Mutating a minibinder against a Hyphomicrobiales nucleoside kinase

The binder covers a surface of helices and loops on a nucleoside kinase from Hyphomicrobiales, where nonpolar side chains lie among acidic and basic ones. Every complex described here is modeled, and every binding outcome is a prediction drawn from those models rather than a measurement.

Target sequence: MTQNPVGRIIHINGWPGTGKLTVGRLLAKRLGARLIDNHTLLNPAEALFARGNPLHASLREQIRRVVFDHAVRADPAESFVFTDALADDEHDSAMFSWYLDLAAARGSDLVAVLLDCAPEENAKRLISPGRSEALKLTDTARLQQLRANYKLLRGLAEHTVEIDTTDLSPERTASRILAHIGV

Starting binder, 90 residues: GQAEIDMLEEMLEFLSWHIEVLEFLMDKLIRHRALVRAGRLTSPTETPEEQLERKKARFAELQVEEAEAEAEYRETAARLERAQREHAAQ

Structure prediction before any mutation:
């Protein structure tokens, strides 16, 4: 009897507008993987509490614990795709350890994908059609402040793929990731 | 028609990115306020109390913006659902 292949864990880190959720969906479809974005883990806390309420933070943490506890026990052949926007700071580095621990507990390969694009392209993607010129300036300035004040978390996993998406479609980005991991 | 559906889907994508930026910044402000209270984040130009008040004020500004963006998202999502139902009925 042949053994079933062990599933993979793919973590996609990137700022808003770099295409991580769209790429994540494409990867999940092509790998038969389960997609878990940050929104999936936050929804119950958001439904009950405003951000800044201590119960929001408490519920958010407990949901994450329960989700990861069950993910450890899922069929070893299951693959997971996670998306995040993690900065290079102490808190977000500690958050990344959840994925390292999950991969270790499952015996799975962890692939850390970093998506980025040129700041001007990122700003363009983040601007909604039909916004006034004043609002476009506000959106651009806020993104510029975010990118100036924070660096994306990188370099924490042995298997890392960094992709500049400035001139790539989500489909080409997904294909490049799959080629990197041999799929 | 399909053109309207495509436009509304694009609008929702932009709104979700905007909301994600606001939520990221709000979460960082929560974390930074906790660090200030713990004595782990200091400023050469502000007392801890001044830092907390400034970050609290900034959080409140972002919270208003997020609420507005969330409302626009819900309205746009409702428009999309209606457009999809009408398209399917043809």
């Amino acid at each position: 009897m042949t053994q079933n292949p062990v599933g993979r864990i793919i973590h996609i880190n990137g700022w808003p507008g770099t295409g991580k959720l769209t790429v994540g969906r494409l990867l999940a479809k092509r790998l038969g993987a389960r997609l878990i974005d940050n929104h999936t883990l936050l929804n119950p806390a958001e439904a009950l509490f405003a951000r800044g309420n201590p119960l929001h933070a408490s519920l958010r943490e407990q949901i994450r614990r329960v989700v990861f506890d069950h993910a450890v026990r899922a069929d070893p052949a299951e693959s997971f795709v996670f998306t995040d926007a993690l900065a290079d700071d102490e808190h977000d580095s500690a958050m990344f350890s959840w994925y390292l621990d999950l991969a270790a507990a499952r015996g799975s390969d962890l692939v850390a994908v970093l998506l980025d694009c040129a700041p001007e392209e990122n700003a363009k993607r983040l601007i909604s059609p039909g916004r006034s010129e004043a609002l476009k300036l506000t959106d651009t300035a806020r993104l510029q402040q975010l990118r100036a004040n924070y660096k994306l978390l990188r370099g924490l996993a042995e298997h890392t793929v960094e992709i500049d998406t400035t001139d790539l479609s989500p489909e080409r980005t997904a294909s490049r990731i799959l080629a990197h991991i041999g799929v | 028609g399909q053109a309207e559906i495509d436009m509304l889907e694009e609008m929702l994508e932009f709104l979700s990115w905007h909301i994600e930026v606001l939520e990221f910044l709000m979460d960082k402000l929560i974390r930074h306020r906790a660090l200030v209270r713990a004595g782990r984040l200091t400023s050469p130009t502000e007392t801890p109390e001044e830092q907390l008040e400034r970050k609290k004020a900034r959080f409140a500004e972002l919270q208003v913006e997020e609420a507005e963006a969330e409302a626009e998202y819900r309205e746009t999502a409702a428009r999309l659902e209606r457009a999809q139902r009408e398209h399917a009925a043809q």

Each candidate is made from, and compared with, the baseline, meaning the best design so far. All mutations are in the binder.

1. What does F59S do in helix 2? It is predicted to diminish binding sharply. The phenylalanine rests against target R51, whereas serine makes no lasting contact. An aromatic ring can cover part of an arginine side chain, and serine is probably too small to do so. The starting design remains the baseline.

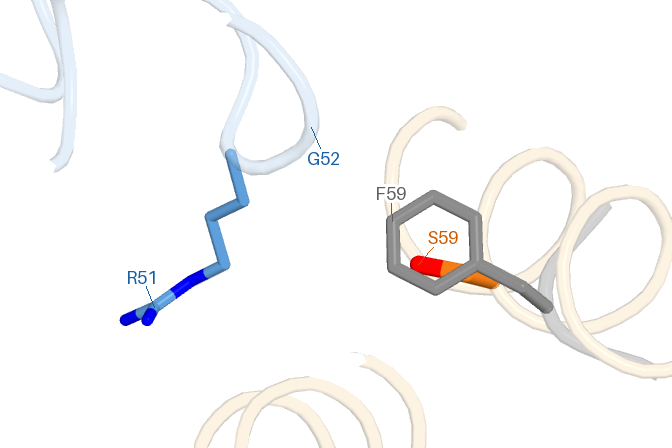
F59S beside target R51 and G52, with the old side chain gray, the new one orange and target residues blue. Here and below, any dashes link polar atoms that lie close in one sampled model; the text goes by what most predictions agree on, which may be fewer bonds.

2. How does H18Y+E20D fare in helix 1? This candidate ranks far worse and is dropped. In the baseline, H18 only grazes target R131, D139 and R142, while E20 lies against target P16 and forms a salt bridge with target K20. The mutant cannot be placed reliably, so its contacts are unknown, and neither mutation can be blamed alone.

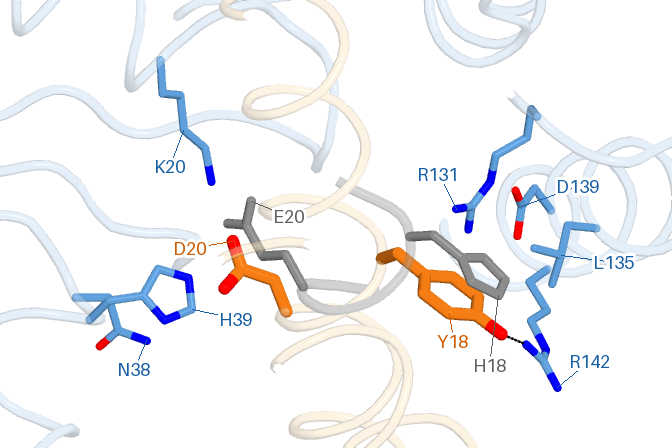
H18Y+E20D with target K20, H39, R131, D139 and R142.

3. What happens with F59E? It is predicted to impair binding, so F59 stays. Glutamate could in principle pair with target R51, but it finds no stable partner, and the ring's packing against that arginine is lost. An opposite charge alone seems a poor substitute.

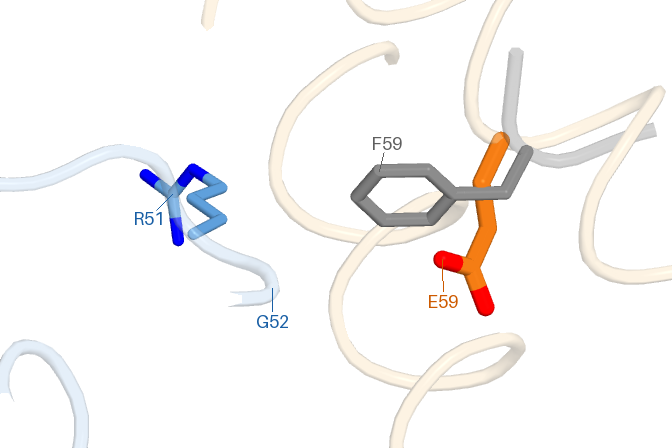
F59E near target R51 and G52.

4. Where does E65R, in helix 2, rank? Far worse than the baseline, which stands. E65 forms a salt bridge with target R142, and the mutant has no dependable bound arrangement. Reversing the charge plausibly turns attraction into repulsion.

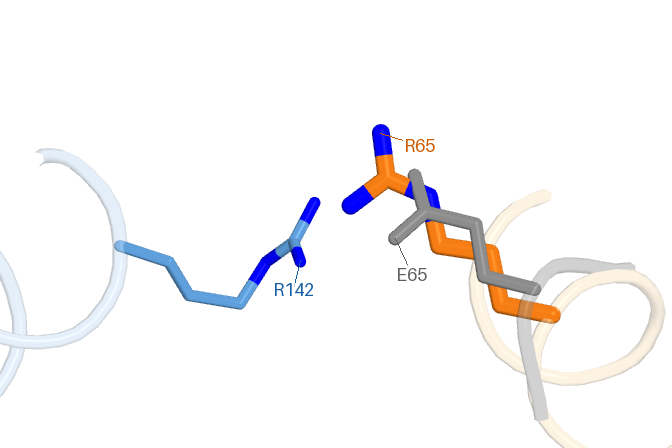
E65R overlaid on the earlier design's pose, beside target R142.

5. What is the effect of F59W? Binding is predicted to diminish greatly, and the mutation is discarded. Tryptophan leans on target R51 just as phenylalanine does, so the contacts do not explain the loss. The larger ring may fit the available space less well.

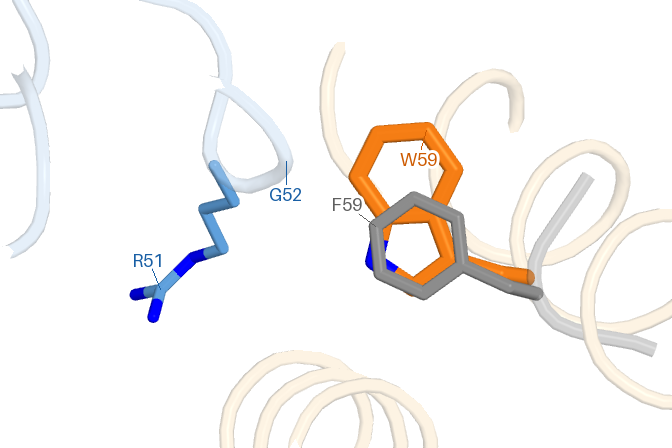
F59W with target R51 and G52.

6. How does E20T compare? It ranks far worse, so E20 is kept. Glutamate reaches both P16 and K20 on the target, while the threonine candidate's position is uncertain. A short, branched, neutral side chain may lack the reach this site needs, and it is generally less favorable in a helix.

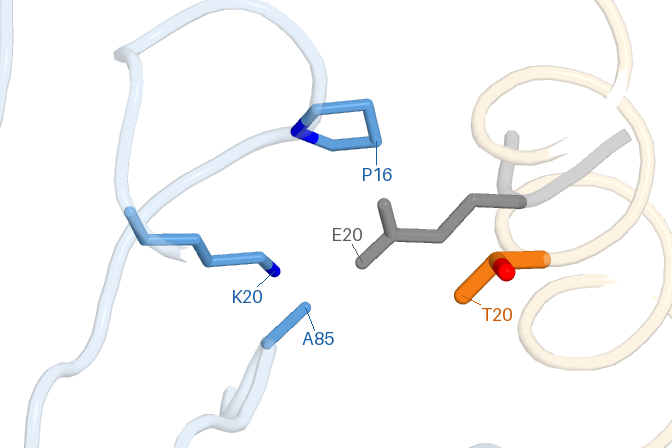
E20T laid onto the earlier design's pose, with target P16, K20 and A85.

7. What follows from E23Q in helix 1? It is predicted to improve binding and enters the baseline. E23 forms a salt bridge with target R51 but also sits near the negatively charged target E46. Glutamine keeps the packing against R51 and hydrogen bonds to it and to target H39. Elsewhere, binder L25 meets target Q145, and binder E66 is no longer close to E46. A neutral amide may suit this patch of mixed charge, at least in this design.

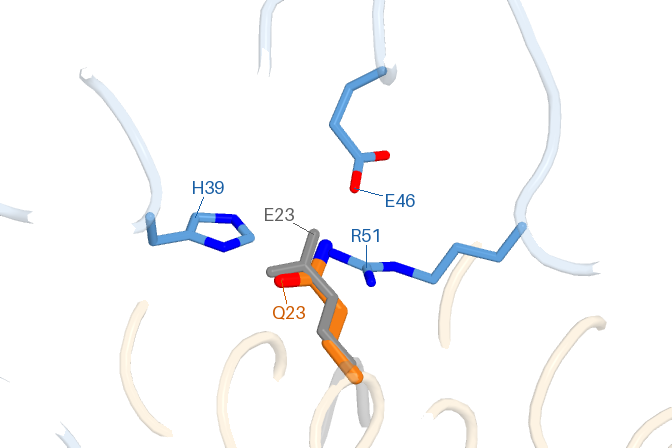
E23Q among target H39, E46 and R51.

8. How does R31Y, late in helix 1, perform? It ranks better and is carried forward. Both arginine and tyrosine lie against target H91, and binder I30 loses its contact with target R51. Tyrosine may offer the histidine ring a better packing surface, though the contacts show no clear cause.

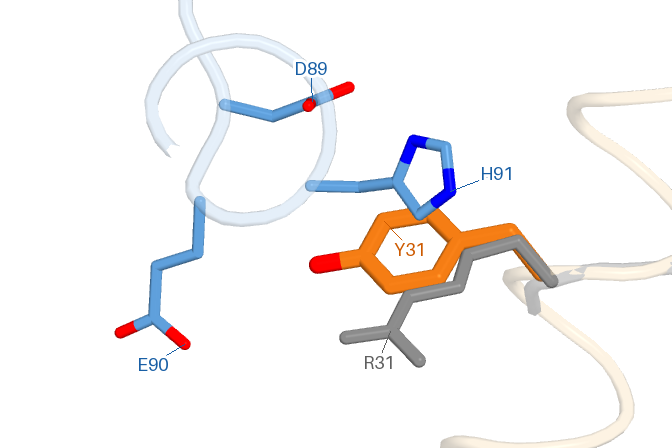
R31Y beside target D89, E90 and H91.

9. What does K28W do in helix 1? It is predicted to impair binding severely and is set aside. K28 forms salt bridges with target D89 and D92 and rests on target Y150. With tryptophan, no reliable complex emerges. A bulky, neutral ring presumably cannot replace a flexible positive side chain beside two acids.

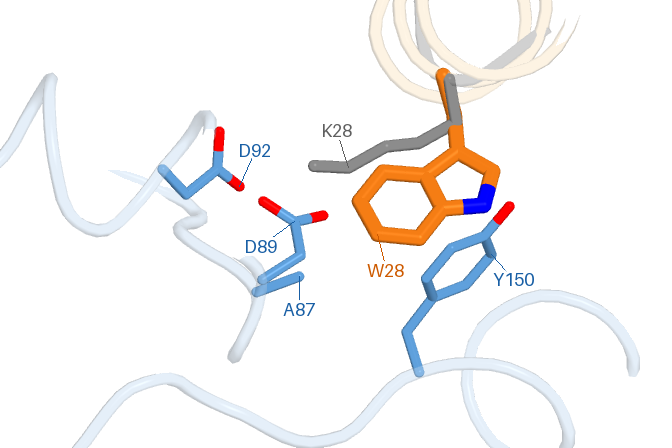
K28W superimposed on the earlier design's pose, with target A87, D89, D92 and Y150.

10. What comes of F14A in helix 1? The mutation is predicted to boost binding and joins the baseline. Phenylalanine touches target R125, I127, S128 and P129, whereas alanine sits against target L126 and S128. Binder M11 now reaches P129, and binder E20 trades its salt bridge with target K20 for a hydrogen bond to target H39. The smaller side chain may let the helix settle against this loop. The gain comes even though binder I30 leaves target G52 and binder E66 again approaches target E46.

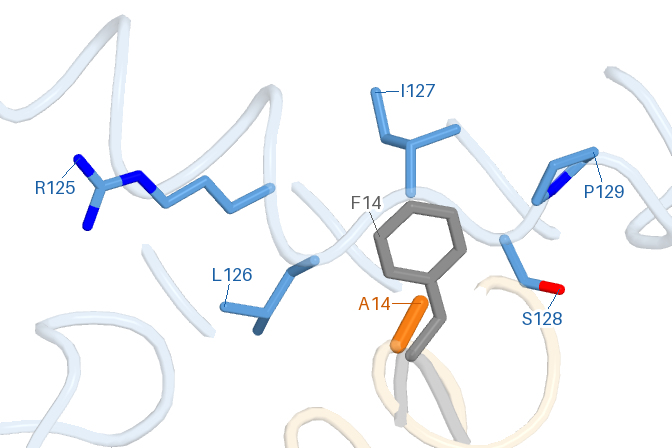
F14A against target R125 through P129.

11. Where does the reversal Q23E rank? About level with the baseline, so Q23 stays. Glutamate regains the salt bridge with target R51 and hydrogen bonds to target H39 in place of binder E20, but it again lies near target E46. These effects may cancel, suggesting that glutamine's earlier advantage depends on the surrounding design.

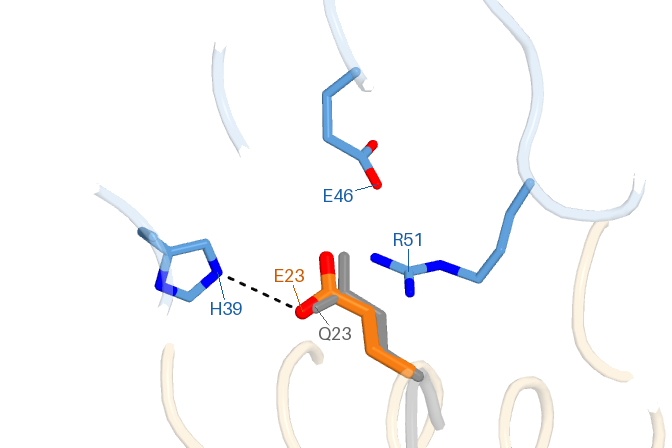
Q23E with target H39, E46 and R51.

12. How does H18R+V21F fare in helix 1? The pair is predicted to diminish binding and is not kept. In this baseline, H18 hydrogen bonds to target D139 and touches target R142. Arginine instead lies against the like-charged target R131. F21 retains valine's contacts with target P16, R142, L143 and L146 and adds L126, which binder A14 no longer touches. Repulsion, crowding or both could be responsible.

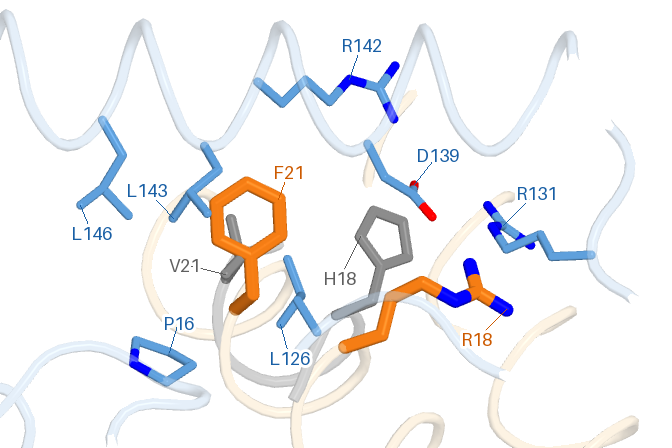
H18R+V21F amid target P16, L126, R131, D139, R142, L143 and L146.

13. What happens with H18Q+R58E, which spans helices 1 and 2? It ranks far worse, leaving the baseline unchanged. Q18 loses histidine's hydrogen bond to target D139, bonding instead to target R142 and the backbone of target L126. At binder position 58, a like-charge approach to R142 becomes a salt bridge, though a hydrogen bond to target Q145 disappears. Binder M11, A14 and L15 lose contacts with target P129, L126 and R131, respectively. New packing by binder M7 and I30 apparently does not compensate, but the two mutations' effects cannot be separated.

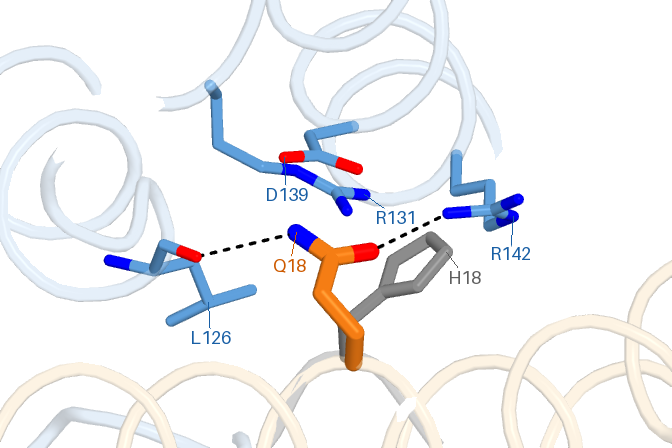
H18Q near target L126, R131, D139 and R142.

14. What is the result of E13R+V21F in helix 1? This combination is predicted to impair binding and is dropped. E13 only brushes target T22, and arginine holds no contact. F21 touches the same target residues as valine, yet binder A14, L15 and W17 lose packing against target L126, R131 and P16, respectively. Both candidates containing V21F rank worse despite new contacts by binder E20, F24 and Y31. That hints at crowding, although V21F is never tested alone.

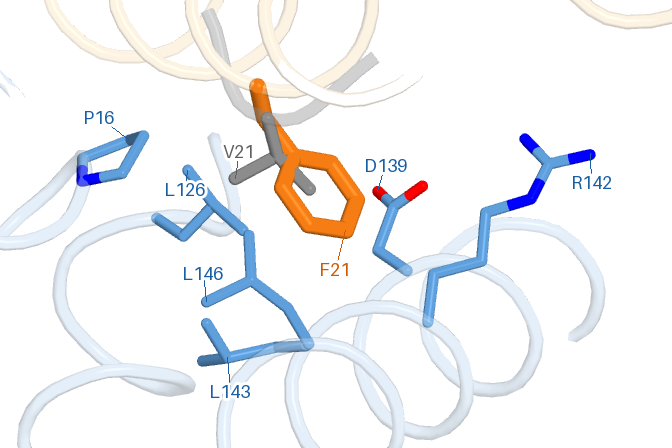
V21F with target P16, L126, R142, L143 and L146.

15. How does R40Y, in a binder loop, compare? It is predicted to leave binding essentially unchanged, and R40 is retained. Arginine's salt bridge with target E90 disappears, and tyrosine makes no persistent contact. That bridge probably contributes little, as is common for solvent-exposed ion pairs.

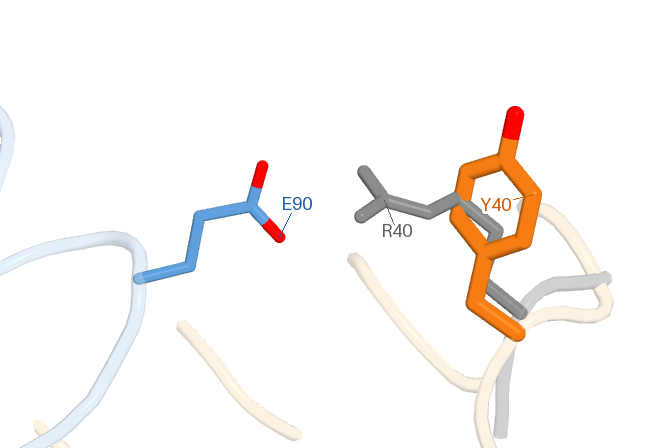
R40Y beside target E90.

16. What does E13D+R58E do? It is predicted to improve binding and becomes the baseline. D13 has no stable contact with the target. E58 replaces a positive charge near target R142 with a salt bridge, this time preserving the hydrogen bond to target Q145, and binder E68 gains a salt bridge with target R131. Better charge matching is a plausible cause, though neither mutation is isolated. The contrast with candidate 13 suggests that H18Q, alone or in combination, is the liability there.

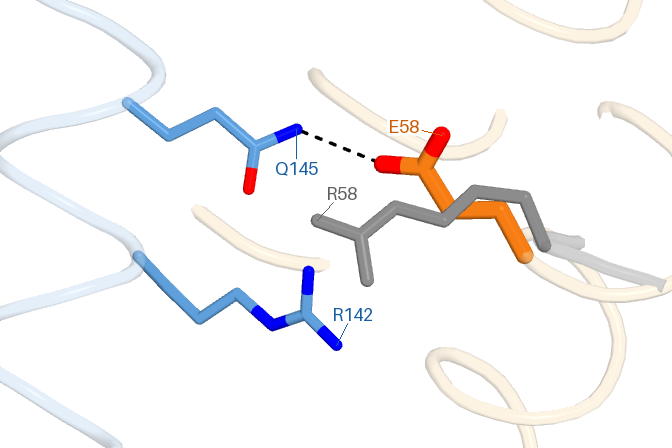
R58E with target R142 and Q145.

The best design overall is candidate 16, which carries E13D+F14A+E23Q+R31Y+R58E. It ranks far better than the start, and its interface is predicted with confidence.

Final sequence: GQAEIDMLEEMLDALSWHIEVLQFLMDKLIYHRALVRAGRLTSPTETPEEQLERKKAEFAELQVEEAEAEAEYRETAARLERAQREHAAQ

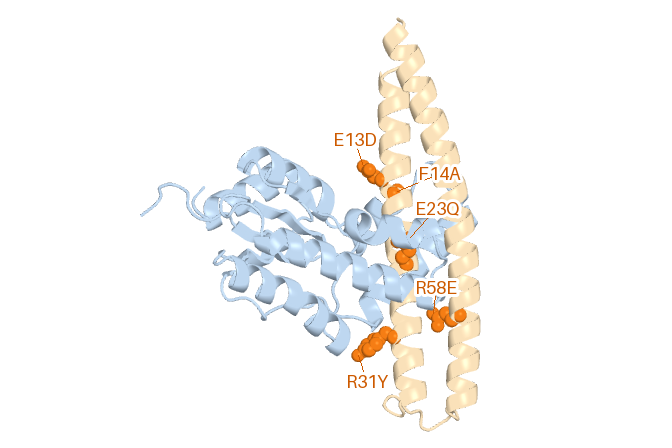
The whole final complex, with the target pale blue, the binder pale orange and side chains that differ from the start shown as orange spheres.

What does this target want from a binder? The predictions favor a nonpolar face on helix 1, where binder W17, V21, F24 and L25 cover target W15, P16, L126, L143, L146 and Y150. Around that face, they favor a small alanine at binder position 14, histidine at 18 facing target D139, glutamate at 20, lysine at 28 beside target D89 and D92, and tyrosine at 31 against target H91. Glutamine suits position 23, although glutamate ranks similarly in a later baseline. On helix 2, they favor phenylalanine at 59 against target R51 and acidic side chains at 58 and 65 around target R142.

The predictions argue against a positive charge at binder position 65, tryptophan at 28, threonine at 20, and serine, glutamate or tryptophan at 59. Paired mutations also caution, less firmly, against replacing binder H18 or enlarging V21.